The target is the bacterial N-acetylglucosamine-1-phosphate uridyltransferase / glucosamine-1-phosphate N-acetyltransferase.

Target sequence: MAITNCSIAPDARIFQPDLVNLYGCSIGAGSRIGAFVEIQAGCTVGARCKISSHSFLCEGVTLEDEVFVGHGVMFTNDRFPSSTNPDGSLKGADDWCCEPVHVGRGASIGTNATVLPGLRIGTGALVGAGAVVTRDVPDHAIVAGVPARIVGDRRHAPPPADASQLQTGGRA

Starting minibinder sequence: RLRDLKEGENLAWENDKGQRQMAIKTKKGYVLMKEVDRDEKTGESTYQMVADFETIEDLLKAI

Co-folded model of the target and the binder:
């Protein structure tokens, strides 16, 4: 695994740089990158983010400041993927359209969540562990499930019934 | 300075030849990074991993 053509801010931490695959991306000040993370070209990680181990940021993902990404979170950017064109030839770099994902300041994305292409996750939103996000998430919304649905608002949410479930879902 | 790095922390510097370098402390030693580009407007560097070392002494011989 390697780090290639990356901008890395002072005080950013990459805990196991030999166990990551980072290329053509930028890592903002104070951000922390766990082992077995891949961040593809054109991604921007803002300041004071936390990207927990085994997560994958596909081409074009933008994380604003203070975003939390749990373990094994999968971003996607090709809405109707296929290996081949209609004529049977293998798809090349010019044969698909990147639909980038944007994650707003202070959002939290739980362990094993999947984020579909072209979506905006709003400022301060919370995506529950294991959710599949199929639509834009409004600012401060709490979403959960498969497909994810709005279940609350983070500014008015009651305390979690079991705080240990939240504590285990996103540590690096 | 390099000896004071904790796991995952980095330190960047410019050597006597004007080349920017960065070390990252790992559990097993150090990773050495070298500048591969610099933004003309901001002065911000991009880095590429080029080597690793098990000891600070080996790192110091290489920089």
């Amino acid at each position: 695994m390697a780090i290639t053509n990356c901008s890395i801010a002072p005080d950013a931490r990459i805990f196991q740089p030999d166990l990551v695959n980072l290329y053509g991306c930028s890592i903002g000040a104070g951000s922390r990158i766990g082992a077995f993370v891949e961040i593809q070209a054109g991604c921007t990680v803002g300041a004071r983010c936390k990207i927990s181990s085994h997560s994958f940021l596909c081409e074009g993902v933008t994380l604003e400041d203070e975003v939390f990404v749990g373990h094994g979170v999968m971003f996607t950017n090709d809405r109707f993927p296929s290996s081949t064109n209609p004529d049977g030839s293998l798809k090349g770099a010019d044969d698909w359209c990147c639909e980038p994902v944007h994650v707003g300041r202070g959002a939290s994305i739980g362990t094993n969540a999947t984020v579909l292409p072209g979506l905006r996750i709003g400022t301060g939103a919370l995506v529950g562990a294991g959710a599949v996000v199929t639509r834009d998430v409004p600012d401060h919304a709490i979403v959960a499930g498969v497909p994810a649905r709005i279940v609350g608002d983070r500014r008015h949410a009651p305390p979690p019934a079991d705080a240990s479930q939240l504590q285990t879902g996103g540590r690096a | 300075r390099l000896r004071d790095l904790k796991e995952g922390e980095n330190l960047a510097w410019e050597n006597d030849k004007g080349q920017r370098q960065m070390a990252i402390k790992t559990k097993k030693g150090y990773v050495l990074m070298k500048e591969v580009d610099r933004d003309e407007k901001t002065g911000e560097s991009t880095y590429q991993m080029v080597a690793d070392f098990e000891t600070i002494e080996d790192l110091l011989k290489a920089i």

All structures and outcomes here come from computation, not from experiment.

## Trial 1: Positions 8, 22, 24 and 48

The binder with Gly8Ala/Met22Leu/Ile24Glu/Gln48Glu is predicted to bind the target less avidly than the running best, here the starting design. The substitutions add two negative charges to the binder's strands, one in place of a hydrophobic side chain. Neither design docks reliably, so contacts cannot explain the difference.

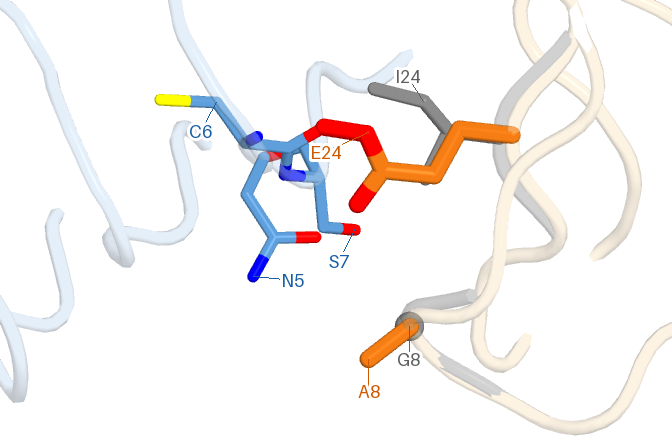
Ile24Glu and Gly8Ala near target Asn5, Cys6 and Ser7, with the old binder laid onto the new pose, old side chains gray, new ones orange and target residues blue. In every panel, a dashed line is a polar contact in that particular model; the text goes by what most predictions agree on, which may be fewer bonds.

## Trial 2: Larger hydrophobic side chains

If we introduce Gly8Ile/Met49Trp, we expect looser binding. Both substitutions add bulk, on the binder's first and fourth strands respectively, but no dependable binding mode emerges to interpret. We keep the starting design.

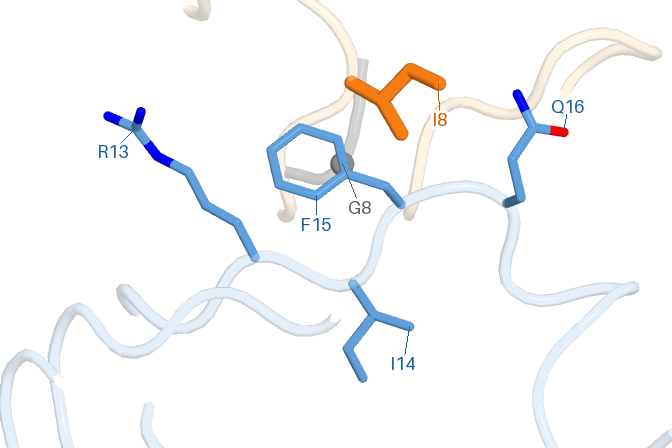
Gly8Ile beside target Arg13, Ile14, Phe15 and Gln16.

## Trial 3: Exchanging polarity

The Glu9Leu/Met33Gln variant is predicted to bind less strongly. The binder's first strand trades a charge for a hydrophobic group, while its third trades a hydrophobic group for an amide. With the docking still uncertain, the cause is unclear, and neither substitution is kept.

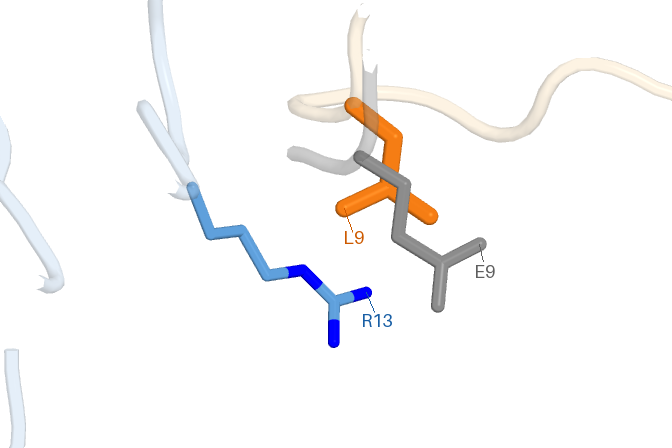
Glu9Leu beside target Arg13.

## Trial 4: Two glutamates

The binder with Glu7Ala/Glu44Pro is expected to bind less avidly than the running best. It loses an acid from a loop and another from the fourth strand. Proline lacks a backbone NH and might disturb that strand, though there is no trustworthy complex to check this against. The starting design stays.

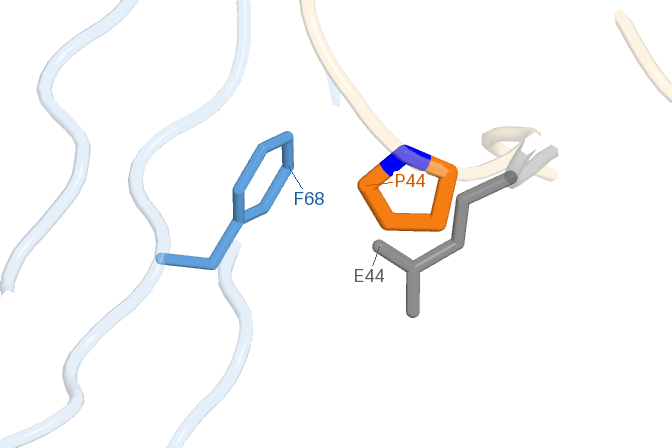
Glu44Pro near target Phe68, with the old binder laid onto the new pose.

## Trial 5: An amide and an acid

With Gly8Gln/Met49Glu, the prediction is looser binding. This polar pair falls short of the starting design, as the hydrophobic pair at the same positions does in trial 2. Again the binder's placement is too uncertain to say why.

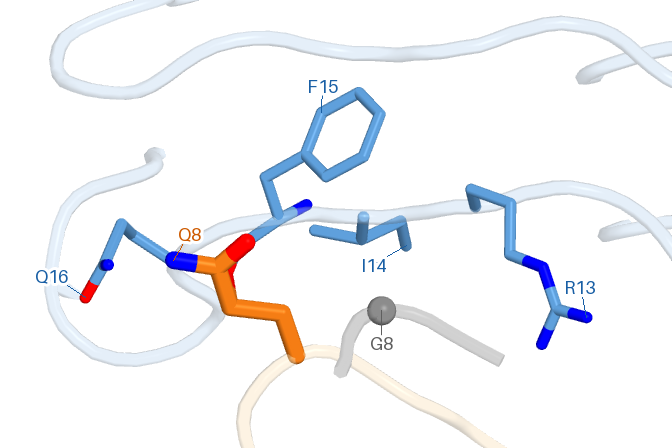
Gly8Gln beside target Arg13, Ile14, Phe15 and Gln16.

## Trial 6: A loop and the fourth strand

The Thr26Ser/Lys28Ser/Glu44Leu/Met49Gln variant is predicted to bind more strongly and becomes the running best. The previously unplaced binder now settles against the target's N-terminal segment. Its loop residue Ser26 rests on target Pro17, while its Ser28 and Leu44 only graze target Asp18 and Ser7, respectively.

Binder Gln49 pairs backbone to backbone with target Ile3, lies against that residue, and makes a further hydrogen bond to its main chain. Glutamine offers roughly methionine's reach with a hydrogen-bonding tip, which plausibly suits an exposed strand edge. Still, the four substitutions arrive together, and none can take sole credit.

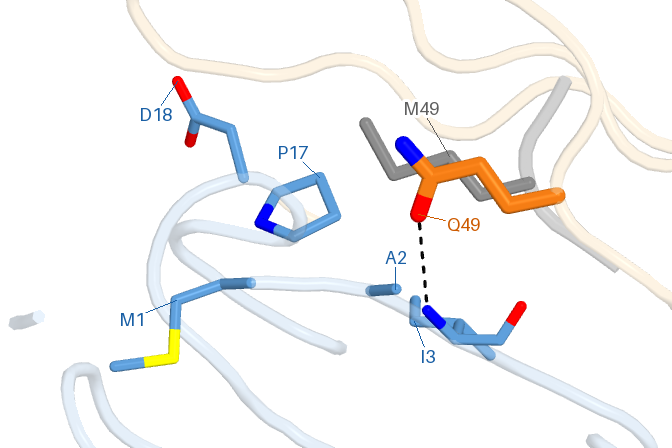
Met49Gln among target Met1, Ala2, Ile3, Pro17 and Asp18.

## Trial 7: The third and fourth strands

The binder with Met33Leu/Leu44Phe/Tyr47Glu/Gln49Asn is computed to bind far less avidly than the running best, which we retain. Beforehand, binder Met33 and Gln49 contact target Ile3, binder Leu44 brushes target Ser7, and binder Tyr47 pairs its backbone with target Asn5 and Cys6. Afterwards there is no well-defined complex. Glutamate favors strands less than tyrosine, and asparagine is shorter than glutamine, so weakened strand pairing is one possible cause.

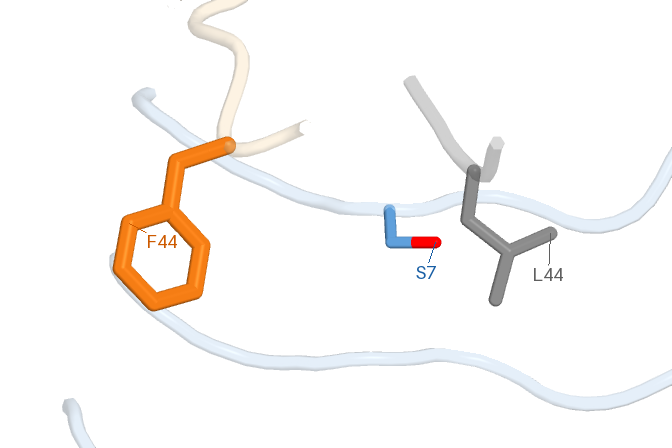
Leu44Phe beside target Ser7, with the variant laid onto the earlier design's pose.

## Trial 8: Threonine and methionine

If we introduce Gly8Thr/Gln49Met, we expect much looser binding. In the running best, Gly8 makes a main-chain hydrogen bond with target Ile14, and Gln49 holds target Ile3. The variant no longer docks convincingly and is dropped. Restoring methionine removes the side-chain amide, while branched threonine may crowd the close approach that glycine allows. Either or both could be responsible.

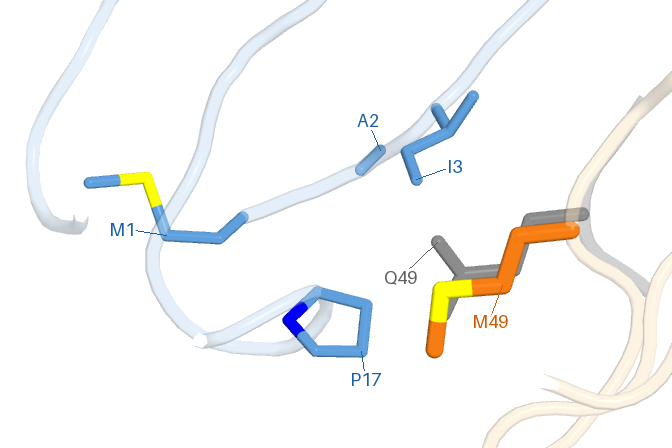
Gln49Met among target Met1, Ala2, Ile3 and Pro17.

## Trial 9: Aspartate and phenylalanine

The Gly8Asp/Gln49Phe variant is predicted to bind far less strongly and is set aside. It alters the same residues that bond to target Ile14 and Ile3, and the binding mode again becomes uncertain. This fits a need for a tiny residue at binder position 8, a long amide at 49, or both.

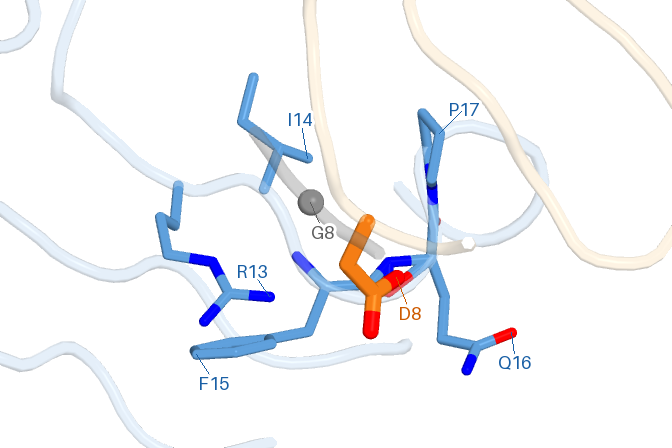
Gly8Asp beside the target stretch from Arg13 to Pro17.

## Trial 10: Two amides

The binder with Glu7Gln/Ile24Asn is expected to bind less avidly than the running best, so neither substitution stays. Binder Glu7 ordinarily bonds through its backbone to target Arg13, and binder Ile24, on the second strand, lies against target Pro17. The variant cannot be placed reliably. Glutamine could in principle keep a backbone bond, so I suspect the loss of a nonpolar partner for the proline ring, although the pair does not isolate it.

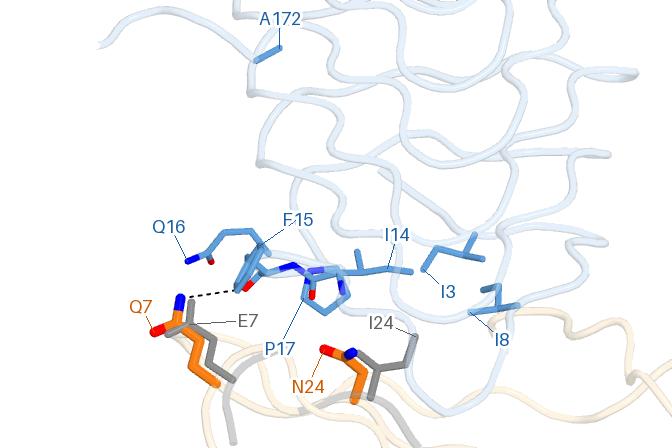
Glu7Gln and Ile24Asn with target residues including Ile3, Ile8, Ile14, Phe15, Gln16 and Pro17.

## Trial 11: Across three strands

With Asn10Pro/Met22Val/Ile24Tyr/Lys34Tyr, the modelled result is looser binding, and the running best stands. Its Asn10 touches target Pro10 and hydrogen-bonds to the backbone of target Ala9, Pro10 and Ala12. Its Met22 and Ile24 meet target Ile8 and Pro17, respectively, while its Lys34 has no consistent partner. The variant has no dependable docking. Proline may disrupt the first strand, or tyrosine may be too large at position 24, but these are guesses.

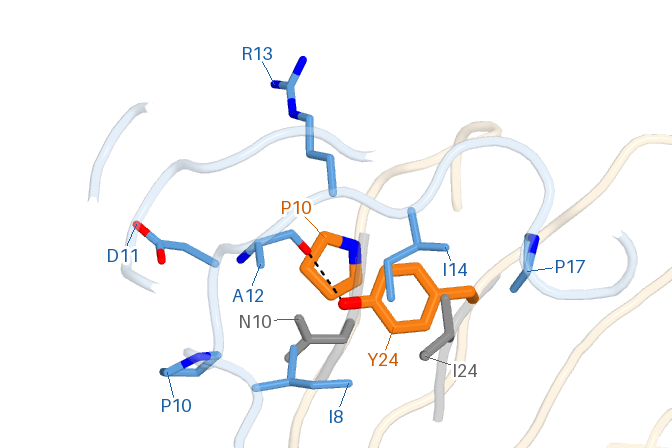
Asn10Pro and Ile24Tyr near target Ile8, Pro10 through Ile14, and Pro17.

## Trial 12: One carbon more, one fewer

The Val31Ile/Gln48Asn variant is predicted to bind more strongly, and both substitutions carry forward. On the binder's third strand, Ile31 keeps valine's contact with target Pro17 and also reaches target Asp18. Binder Asn48 stays against target Thr4 and adds a hydrogen bond to the backbone of target Asn5. Nearby, binder Thr46 gains a hydrogen bond to that same asparagine and contact with target Ser7. Small adjustments in length seem to give a closer fit with the same chemistry.

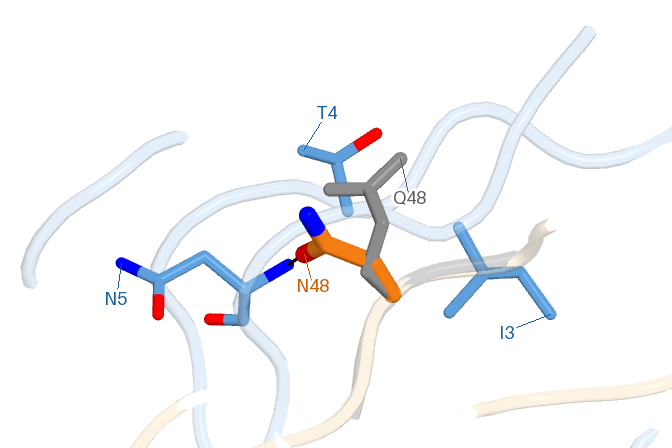
Gln48Asn beside target Ile3, Thr4 and Asn5.

## Trial 13: A ring and a charge reversal

The binder with Thr46Phe/Asp52Lys is computed to bind far more avidly than the running best and replaces it. Binder Phe46 gives up threonine's hydrogen bond to target Asn5 and instead lies across that residue, while still covering target Cys6 and Ser7. Further along the fourth strand, where Asp52 has no lasting contact, Lys52 forms a salt bridge with target Asp18. Broader packing and complementary charge may both contribute, in shares we cannot separate.

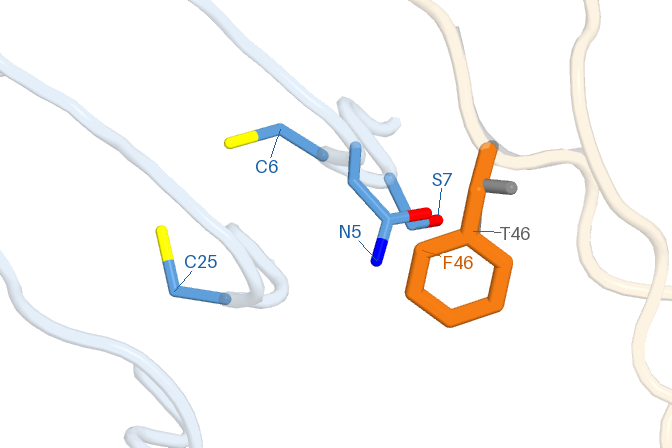
Thr46Phe with target Asn5, Cys6, Ser7 and Cys25.

## Trial 14: Two leucines

If we introduce Asn10Leu/Met33Leu, we expect tighter binding, and this becomes the running best. Binder position 10 exchanges hydrogen bonds to the backbone of target Ala9 and Ala12 for packing against target Ile8 and Pro10. Binder Leu33 preserves methionine's contact with target Ile3. The binder's Ala12 and Gln49 also pick up packing against target Pro10 and Ile3, respectively. Burying this nonpolar patch may be worth more than hydrogen bonds that water can equally supply.

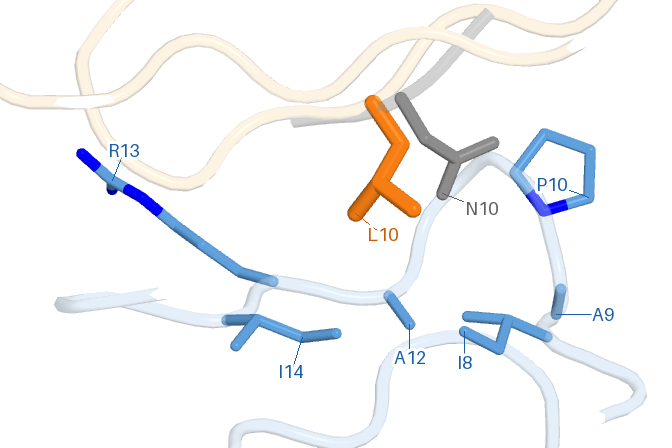
Asn10Leu among target Ile8, Ala9, Pro10, Ala12, Arg13 and Ile14.

## Trial 15: Positions 10 and 52

The Leu10Glu/Lys52Asn variant is predicted to bind far less strongly and is not kept. Binder Glu10 hydrogen-bonds to the backbone of target Asp11, and binder Glu7 gains a bond to target Gln16. However, leucine's packing against target Ile8 and Pro10 disappears, binder Ala12 leaves that proline, and binder Asn52 cannot maintain the salt bridge to target Asp18. The new hydrogen bonds apparently do not repay these combined losses.

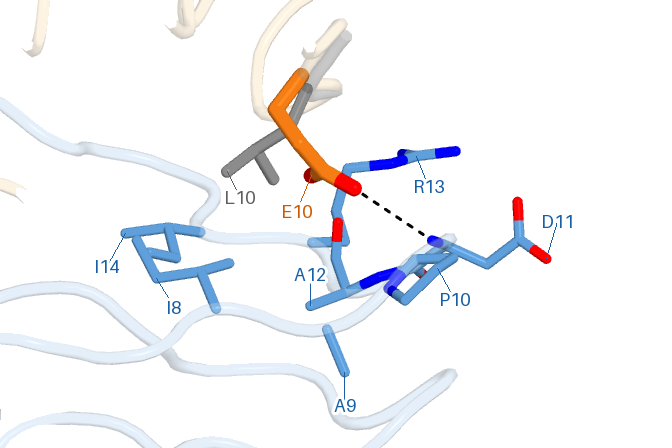
Leu10Glu beside the target loop from Ile8 to Ile14, including Pro10 and Asp11.

## Trial 16: Positions 14 and 37

The binder with Glu14Lys/Asp37Ala is expected to bind about as avidly as the running best, which stays in place. Neither strand position engages the target consistently before or after, which probably explains the indifference to charge. Binder Leu44 loses its contact with target Ser7 at no evident cost.

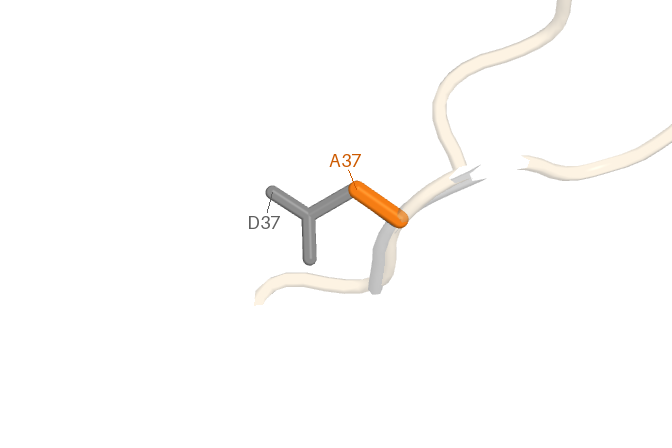
Asp37Ala, with no target residue close enough to be drawn.

## What the predictions favor

The best design overall comes from trial 14. It has a confidently modelled interface and is predicted to bind far more strongly than the start. It carries Asn10Leu/Thr26Ser/Lys28Ser/Val31Ile/Met33Leu/Glu44Leu/Thr46Phe/Gln48Asn/Met49Gln/Asp52Lys.

Final sequence: RLRDLKEGELLAWENDKGQRQMAIKSKSGYILLKEVDRDEKTGLSFYNQVAKFETIEDLLKAI

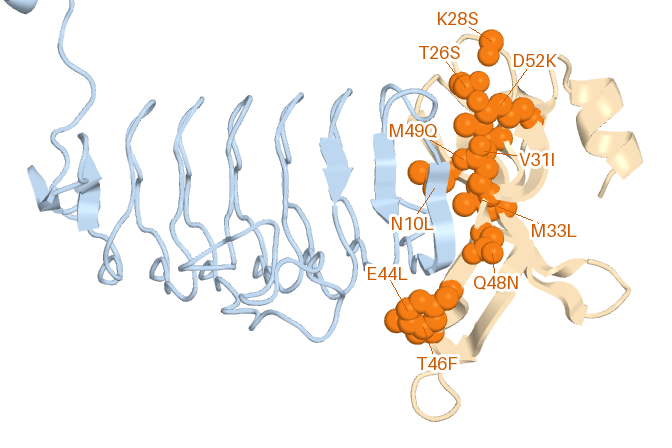
The whole final complex, with the target pale blue, the binder pale orange and side chains that differ from the start as orange spheres.

The predictions favor a binder whose fourth strand runs along target Ile3 to Ser7, held by backbone hydrogen bonds from its Ser45, Tyr47 and Gln49. The preferred side chains there are an aromatic ring at 46, a short amide at 48 and a longer amide at 49, with a positive charge at 52 facing target Asp18. Binder Glu7 and Gly8 add backbone bonds to target Arg13 and Ile14, and binder Glu9 rests against that arginine.

Between these anchors, the favored chemistry is mostly nonpolar. Binder Leu10, Ala12 and Met22 cover the patch formed by target Ile8 and Pro10, and binder Leu33 meets target Ile3. Binder Ile24 and Ile31, with the small Ser26, surround target Pro17.

Because every trial combines substitutions, these individual preferences remain inferences. With that caution, the predictions argue against enlarging binder Gly8, placing proline or glutamate at 10, putting polar or bulky aromatic residues at 24, or giving up Gln49 or Lys52.